Substitutions in an antibody Fv against a DUF2750 domain-containing protein

The binder covered a patch of helices, strand and loops on a DUF2750 domain-containing protein from Bacteroidota, a surface of nonpolar side chains bordered by charged ones. All structures and outcomes described here were computed, not measured.

Target sequence: MTHKVPFEDRLAHFISEVSQHKEIWLLQADSGMFAMLEDDNDQSYLPVWALESEAGDAISGDWLDYAPEKMDLREFNQWMHELDEDGILIGVSPDENGKVLPFKGEVLRKMLEIAVRNE

Starting design: VH: EVQLVESGGGLVQPGKSLKLSCEASGFTLEDYNMHWVRQAPGRGLESVAYIDDDGDTIKYADAVKGRFTVSRDNAKNLLFLQMNILKSEDTAMYYCARSQIMDYYWGQGTMVTVSS VL: DIQMTQSPSSLPASLGDRVTINCQASQDVGYFLNWYQQKPGKAPKLLIYYRAMLADGVPSRFSGSGSGRDSSFTISSLESEDIGSYYCQQIKSSPYTFGPGTKLEIK

Here is the predicted structure of the unmutated complex.
């Protein structure tokens, strides 16, 4: 099987799981810092996963001291507002090379709102 | 500002080759899947070729399979369409487009006319 | 590949009318459905993405709806600048295929 999942399938999976369970997974260090990614243009991304196991599978390299951390969707929606103000994008479903599906918090919040409403 | 600028179109005879280019600016090409879409005069839109962000997945319309080759140079922000063995039915406006998730943005197009 | 159909193929309408164009995919596309407007001699312009979200700068008289295989595009009150061709496109699975188009004309 190919090791690369099309981005539309990755996004559909994320939206489906998050809208159903009303929670998002992050990686958090003992210090309380959340894992972050930065691209070659100094753009910062907050990586997020739909499932604990997916977040756990991403633990490697610089993130070896991190653990999966759950955040309910209501709390995450509030945080996305601050992230937008700081110019930090949401990095949905990072792949094995650290490539993400990038969203402004406002856009992702609306997409999740639509999906939750239609459940 | 996001821009996609196609070039390389023109008038060619059947059986000849032509290479189209698409220059991307205002974004990092390697973050996006890329598309060639064509529209024959007075007709609808037709997907011609697809190449994903790292070039691992490539797909073609049946009508061009074996004749056209899509490629990308992410370091130079360039997308290409090599068109071989051109036929009169390949006459169309050719657009490049980028996609990531719901982001689907079009260039202005370059016209290819295949006529004897 | 996912096949797309669109109805009607041609739509004469009067200014101020509510206009609806329908699109059907050969399989469930979820929210991965876009709508475009194309003026003669111009590239298509994105109006609706994610089946229901307005693209930047698009007037609120445009809307999208639907579920599963079925999507609808609505202009709440037709204006003269809305004349052109309209296309749906599924973006669920590559190649991203288009509906055959609807030509919107003033009666």

H: and L: mark the binder's heavy and light chains, each numbered sequentially, and residues without a prefix belong to the target. At the start, CDR-H3 lay against L101, P102 and F103 of the strand, and aspartates in CDR-H2 paired with K4 and K99. The light chain covered helical residues including E8, A12, M111 and I114. Each round began from the best design so far.

Round 1 tried H:Q100Y + L:S93Y. The glutamine, in CDR-H3, had rested on P102, while the CDR-L3 serine had no steady contact. With these substitutions, predicted affinity fell sharply. No reliable bound arrangement emerged, so contacts could not explain the loss, and the starting design was kept.

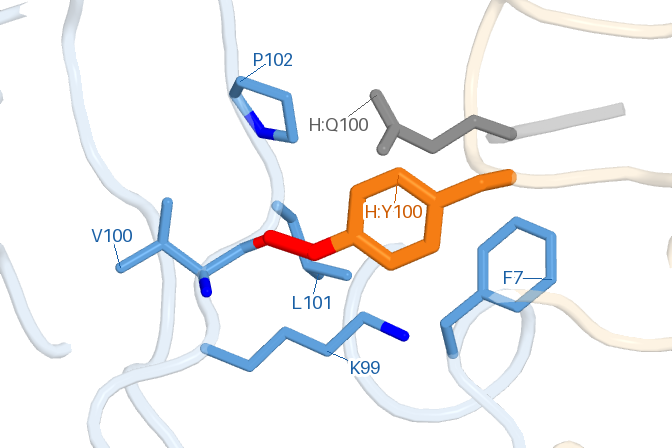
H:Q100Y is shown with F7 and K99 to P102, with the old side chain gray, the new one orange and target residues blue. These views use one predicted model apiece and draw its polar contacts as dashes; only those that persist from model to model count as bonds in the text.

Round 2 combined H:Q100Y + H:M102Y + L:I91S. The glutamine had touched P102, the CDR-H3 methionine F103 and M111, and the CDR-L3 isoleucine had only grazed E8. This variant was predicted to outperform the starting design, and it was carried forward. H:Y100 lay against F7 and P102 and hydrogen-bonded to the P102 backbone, H:Y102 met V107, and L:S91 still grazed E8. Tyrosine offers both a flat ring and a hydroxyl, which may suit a nonpolar strand with exposed backbone, though no single substitution could be credited. Since H:Q100Y was tolerated here, suspicion for round 1 shifted toward L:S93Y.

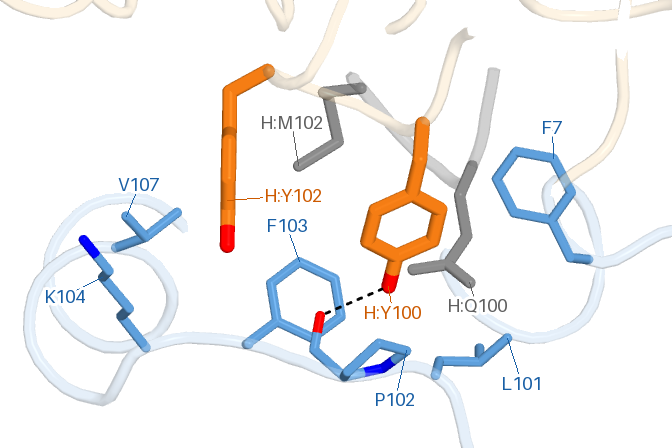
H:M102Y and H:Q100Y are shown with F7, L101 to K104 and V107, with the old binder laid onto the new pose.

Round 3 tested H:D31E + H:D54W. The first aspartate, in CDR-H1, had brushed K99, and the second, in CDR-H2, had formed a salt bridge with K4. As a result of the pair, predicted affinity was lost. H:E31 remained marginal and H:W54 found no steady partner. Giving up a charge pair for an unused ring was the likely cost.

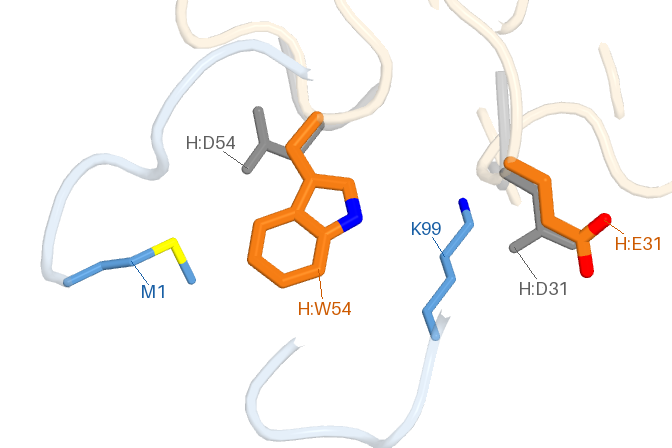
H:D54W and H:D31E are shown with M1 and K99, with the old binder laid onto the new pose.

Round 4 introduced H:T28I + H:T57I + H:Y102W. H:T28 had skimmed N41, H:T57 had no steady contact, and H:Y102 had touched V107. The variant's predicted affinity sank far below that of the best design so far. H:I28 lost touch, H:I57 reached P6, and H:W102 met F103, V107 and the P102 backbone. Meanwhile H:Y100 left F7 and H:I101 left L11, so the larger ring may have won its contacts by displacing its neighbors.

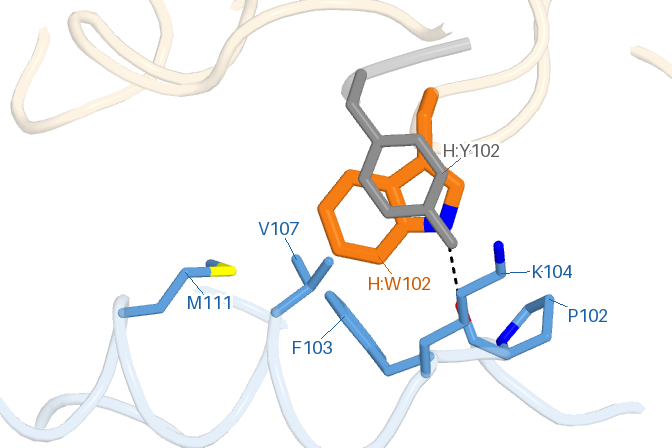
H:Y102W is shown with P102, F103, K104, V107 and M111.

Round 5 paired L:Y31F + L:S91L. The CDR-L1 tyrosine had leaned on I114 and hydrogen-bonded to N118, and the serine had been at the fringe of E8. Relative to the best design so far, the modelled interaction became weaker. L:F31 lay on M111 and I114 without the hydrogen bond, L:L91 added no real contact, and H:Y100 again left F7. The missing hydroxyl or the added bulk beside CDR-H3 could have been responsible.

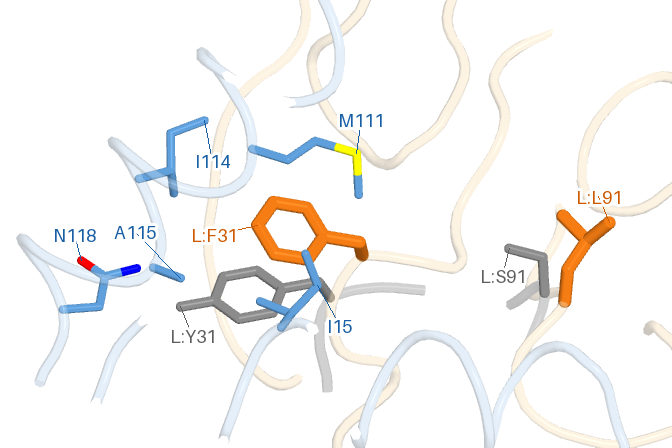
L:Y31F and L:S91L are shown with I15, M111, I114, A115 and N118.

Round 6 made H:D52W + L:F32V + L:Y50V. H:D52 had paired with K4, L:F32 in CDR-L1 had covered E8 and L11, and L:Y50 in CDR-L2 had covered M111. Judged against the best design so far, predicted binding was greatly diminished. The complex had no dependable pose. Removing a salt bridge while shrinking both rings probably took away too much support.

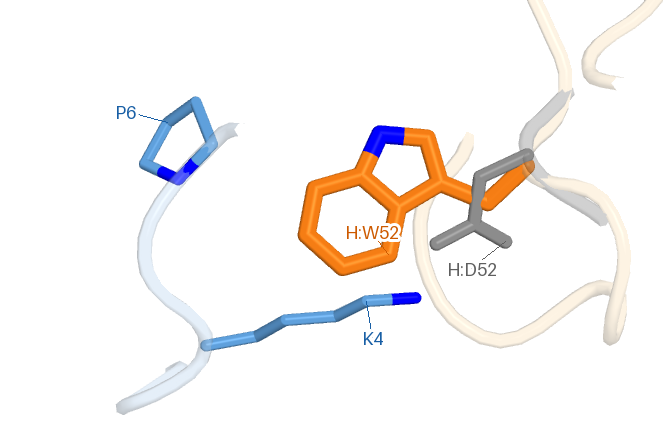
H:D52W is shown with K4 and P6, with the variant laid onto the earlier design's pose.

Round 7 tried L:Y31F + L:R51V. The tyrosine had contacted I114 and N118, while the CDR-L2 arginine had no steady partner. With this pair, predicted affinity increased, and both substitutions were kept. L:F31 lay against I114, A115 and N118, and L:V51 just reached I114. Nearby, L:Y50 gained I114 and L:M53 gained V107. Replacing a long, charged side chain may have let CDR-L2 settle onto the nonpolar helix. The contrast with round 5 suggested that the outcome depended on the substitution accompanying L:Y31F.

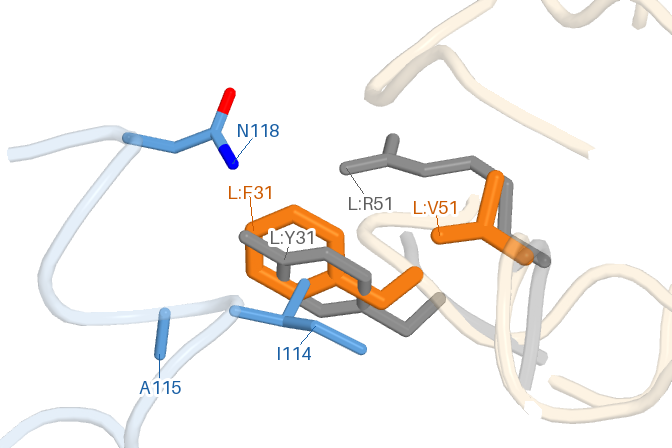
L:Y31F and L:R51V are shown with I114, A115 and N118.

Round 8 tested L:V29I + L:A52P. The CDR-L1 valine had no steady contact, and the CDR-L2 alanine had scarcely reached I114. This binder was predicted to outperform the best design so far, and it took that place. L:P52 sat against I114, while L:I29 stayed off the target. L:F31 moved from the I114 area to L11 and I15, and H:Y100 gained K99. Proline may have stiffened its loop while supplying a small nonpolar surface, and isoleucine may have helped reposition CDR-L1.

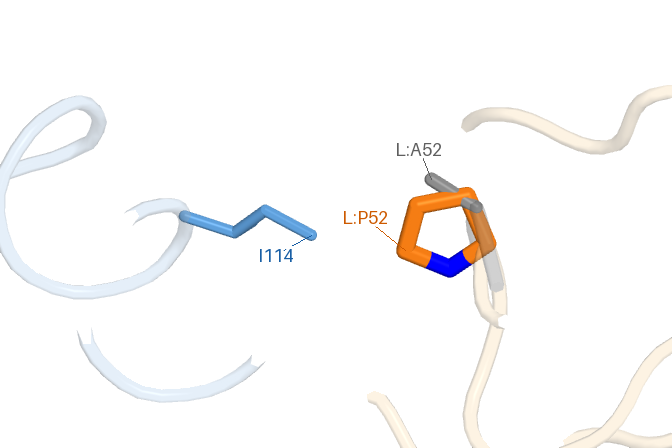
L:A52P is shown with I114.

Round 9 introduced H:D53W + L:Y49W. The CDR-H2 aspartate had formed salt bridges with K4 and K99, and the framework tyrosine had touched V107. The two tryptophans brought a large loss of predicted affinity. H:W53 lay on K99 and L101, and L:W49 on V107 and M111, but the pose shifted and CDR-H3 lost contacts with K99, L101 and F103. The new packing apparently could not repay the lost charge pairs and the disturbed fit.

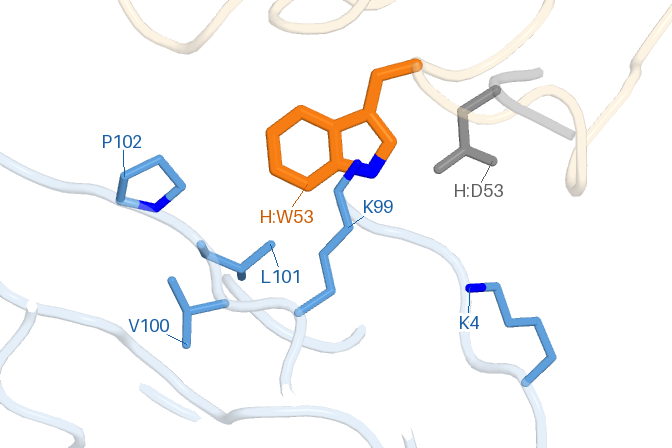
H:D53W is shown with K4 and K99 to P102.

Round 10 combined H:D52W + H:Y102M. The aspartate had paired with K4, and the tyrosine by now touched F103 and V107 and hydrogen-bonded to the K104 backbone. Predicted affinity dropped below that of the best design so far. H:W52 rested on K4 and P6, H:M102 only brushed P102, and L:P52 left I114. A ring can lie along a lysine but cannot balance its charge, which may account for part of the decline.

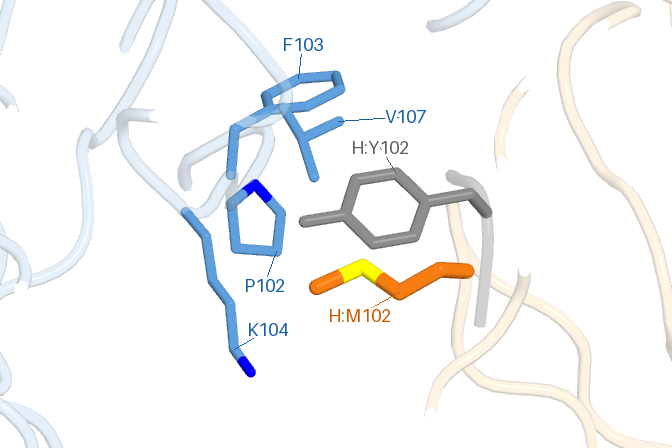
H:Y102M is shown with P102, F103, K104 and V107.

Round 11 made H:I101F + H:Y102K + L:Y96N. H:I101 had fitted among F7, L101, P102 and F103, H:Y102 had met F103, K104 and V107, and L:Y96 in CDR-L3 had both packed against and hydrogen-bonded to E8. The modelled interaction became much weaker. H:F101 kept only P102 and F103, and neither H:K102 nor L:N96 held a steady contact. The rigid ring probably fitted the hollow poorly, asparagine seemed too short for E8, and lysine may have been repelled by K104.

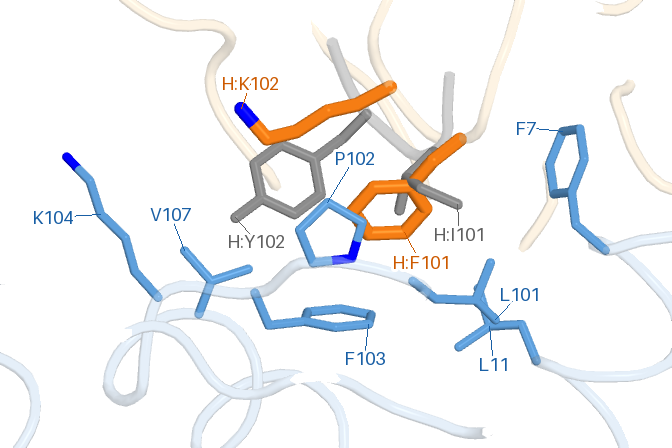
H:I101F and H:Y102K are shown with F7, L11, L101 to K104 and V107.

Round 12 tried H:D31N + L:F32Y + L:S91N. H:D31 had made a backbone hydrogen bond with K99, L:F32 had covered E8, L11 and A12, and L:S91 had grazed E8. Together the substitutions greatly diminished predicted binding. H:N31 lost contact, L:Y32 kept only L11, and L:N91 stayed marginal, while L:F31 swung away from L11 and I15. The added hydroxyl may have been hard to accommodate against this helix.

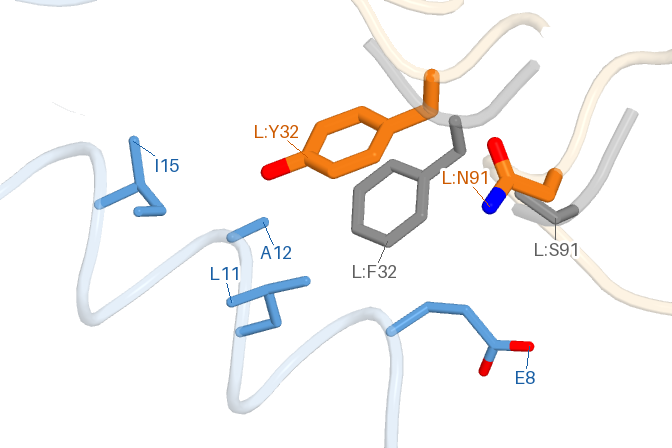
L:F32Y and L:S91N are shown with E8, L11, A12 and I15.

Round 13 paired H:I101L + L:K92R. The isoleucine had sat among F7, L101, P102 and F103, and the CDR-L3 lysine had formed a salt bridge with D9. Predicted affinity stayed about the same, and neither substitution was adopted. Both new residues kept the old contacts, probably because leucine preserved size and greasiness and arginine preserved charge.

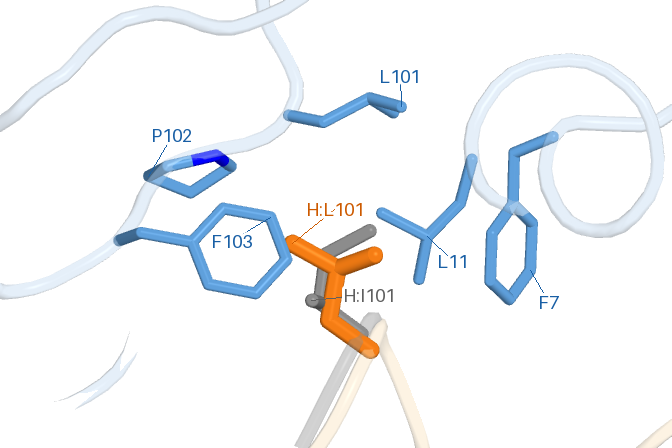
H:I101L is shown with F7, L11, L101, P102 and F103.

Round 14 tested H:Y102E + L:K92R. The tyrosine had contacted F103, K104 and V107, and the lysine D9. This variant was predicted to roughly match the best design so far, which was retained. L:R92 kept the salt bridge, but H:E102 merely skimmed P102 and H:I101 left F7. The contacts did not explain this tolerance. Attraction to nearby K104 may have compensated, although no salt bridge to it appeared.

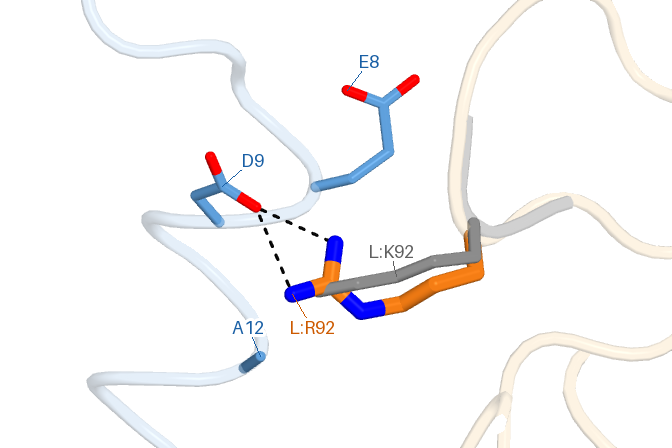
L:K92R is shown with E8, D9 and A12.

Round 15 introduced H:Y100M + H:Y102W. H:Y100 had touched F7, K99 and P102 and hydrogen-bonded to the V100 backbone, and H:Y102 had met F103, V107 and the K104 backbone. Much predicted affinity was lost as a result. H:M100 kept F7 and P102, and H:W102 only F103. Both backbone hydrogen bonds disappeared, suggesting that nonpolar bulk alone did not suffice along this strand.

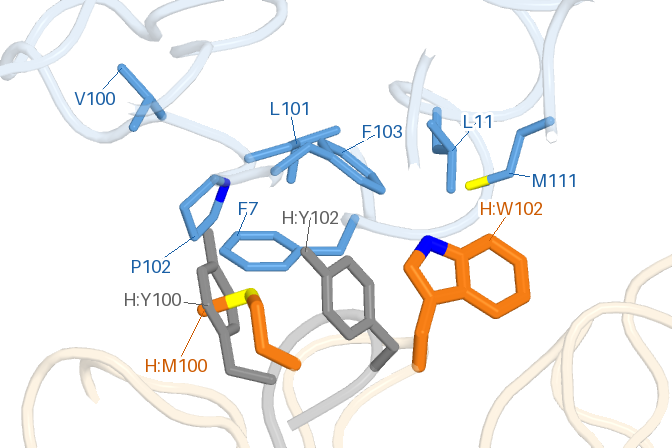
H:Y100M and H:Y102W are shown with F7, L11, V100 to F103 and M111.

Round 16 combined H:D52Q + H:Y102N + L:Y49Q. The aspartate had paired with K4, both tyrosines had touched V107, and H:Y102 had also reached F103 and K104. Predicted affinity fell far below that of the best design so far. H:Q52 met P6 and the K4 backbone, but its salt bridge was gone, as was that of H:D54. Neither H:N102 nor L:Q49 held a contact. Neutral amides seemed to replace neither the charge nor the rings.

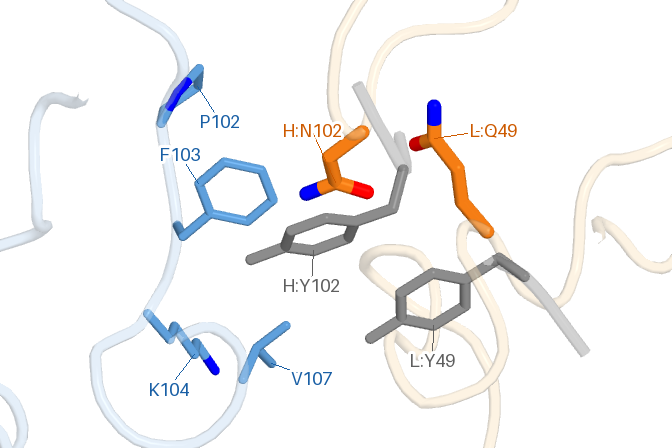
H:Y102N and L:Y49Q are shown with P102, F103, K104 and V107.

Round 17 made L:F32Y + L:K92H. The phenylalanine had covered E8, L11 and A12, and the lysine had paired with D9. The pair made the modelled interaction much weaker. L:Y32 hydrogen-bonded to the E8 backbone but left L11 and A12, and L:H92 only grazed E8. Histidine, shorter and mostly neutral, probably could not hold D9 as arginine had, and tyrosine again covered less of the helix than phenylalanine.

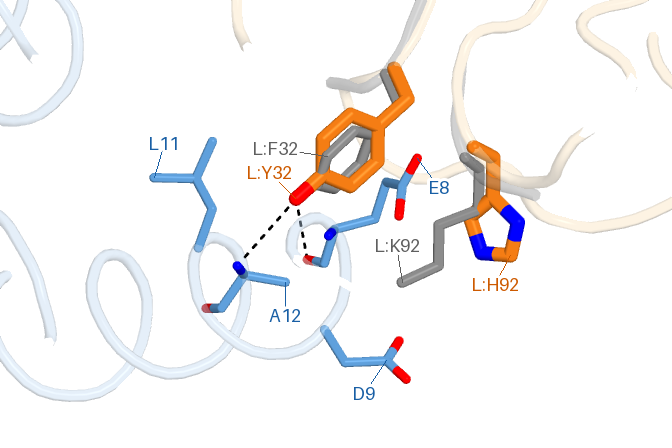
L:F32Y and L:K92H are shown with E8, D9, L11 and A12.

The best design overall came from round 8 and carried H:Q100Y + H:M102Y + L:V29I + L:Y31F + L:R51V + L:A52P + L:I91S. It was predicted to bind far better than the starting design, with a confidently modelled interface.

Final design: VH: EVQLVESGGGLVQPGKSLKLSCEASGFTLEDYNMHWVRQAPGRGLESVAYIDDDGDTIKYADAVKGRFTVSRDNAKNLLFLQMNILKSEDTAMYYCARSYIYDYYWGQGTMVTVSS VL: DIQMTQSPSSLPASLGDRVTINCQASQDIGFFLNWYQQKPGKAPKLLIYYVPMLADGVPSRFSGSGSGRDSSFTISSLESEDIGSYYCQQSKSSPYTFGPGTKLEIK

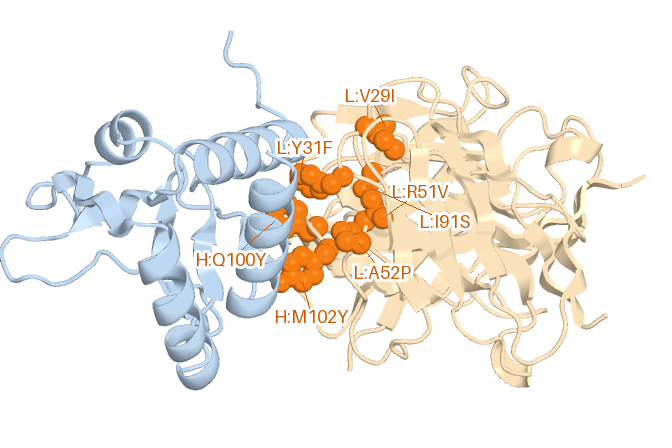
The whole final complex is shown with the target pale blue, the binder pale orange and the side chains that differ from the start as orange spheres.

Because substitutions always came in groups, the preferences at single positions remain inferences. Along the strand, the predictions favored a tyrosine at H:100 able to pack and bond to backbone, with isoleucine or leucine at H:101 against F7 and L101 to F103. Tyrosine served at H:102, although glutamate was tolerated. Over the helices they favored phenylalanines at L:31 and L:32 for L11, A12 and I15, tyrosines at L:49 and L:50 for V107 and M111, and compact nonpolar residues at L:51 and L:52 near I114.

At the charged border, the predictions favored aspartates at H:52 to H:54 facing K4 and K99, lysine or arginine at L:92 facing D9, and tyrosine at L:96 with a small residue at L:91 near E8. They disfavored designs that traded salt bridges for rings or neutral side chains, put tryptophan at H:102, or replaced L:F32 with either tyrosine or valine.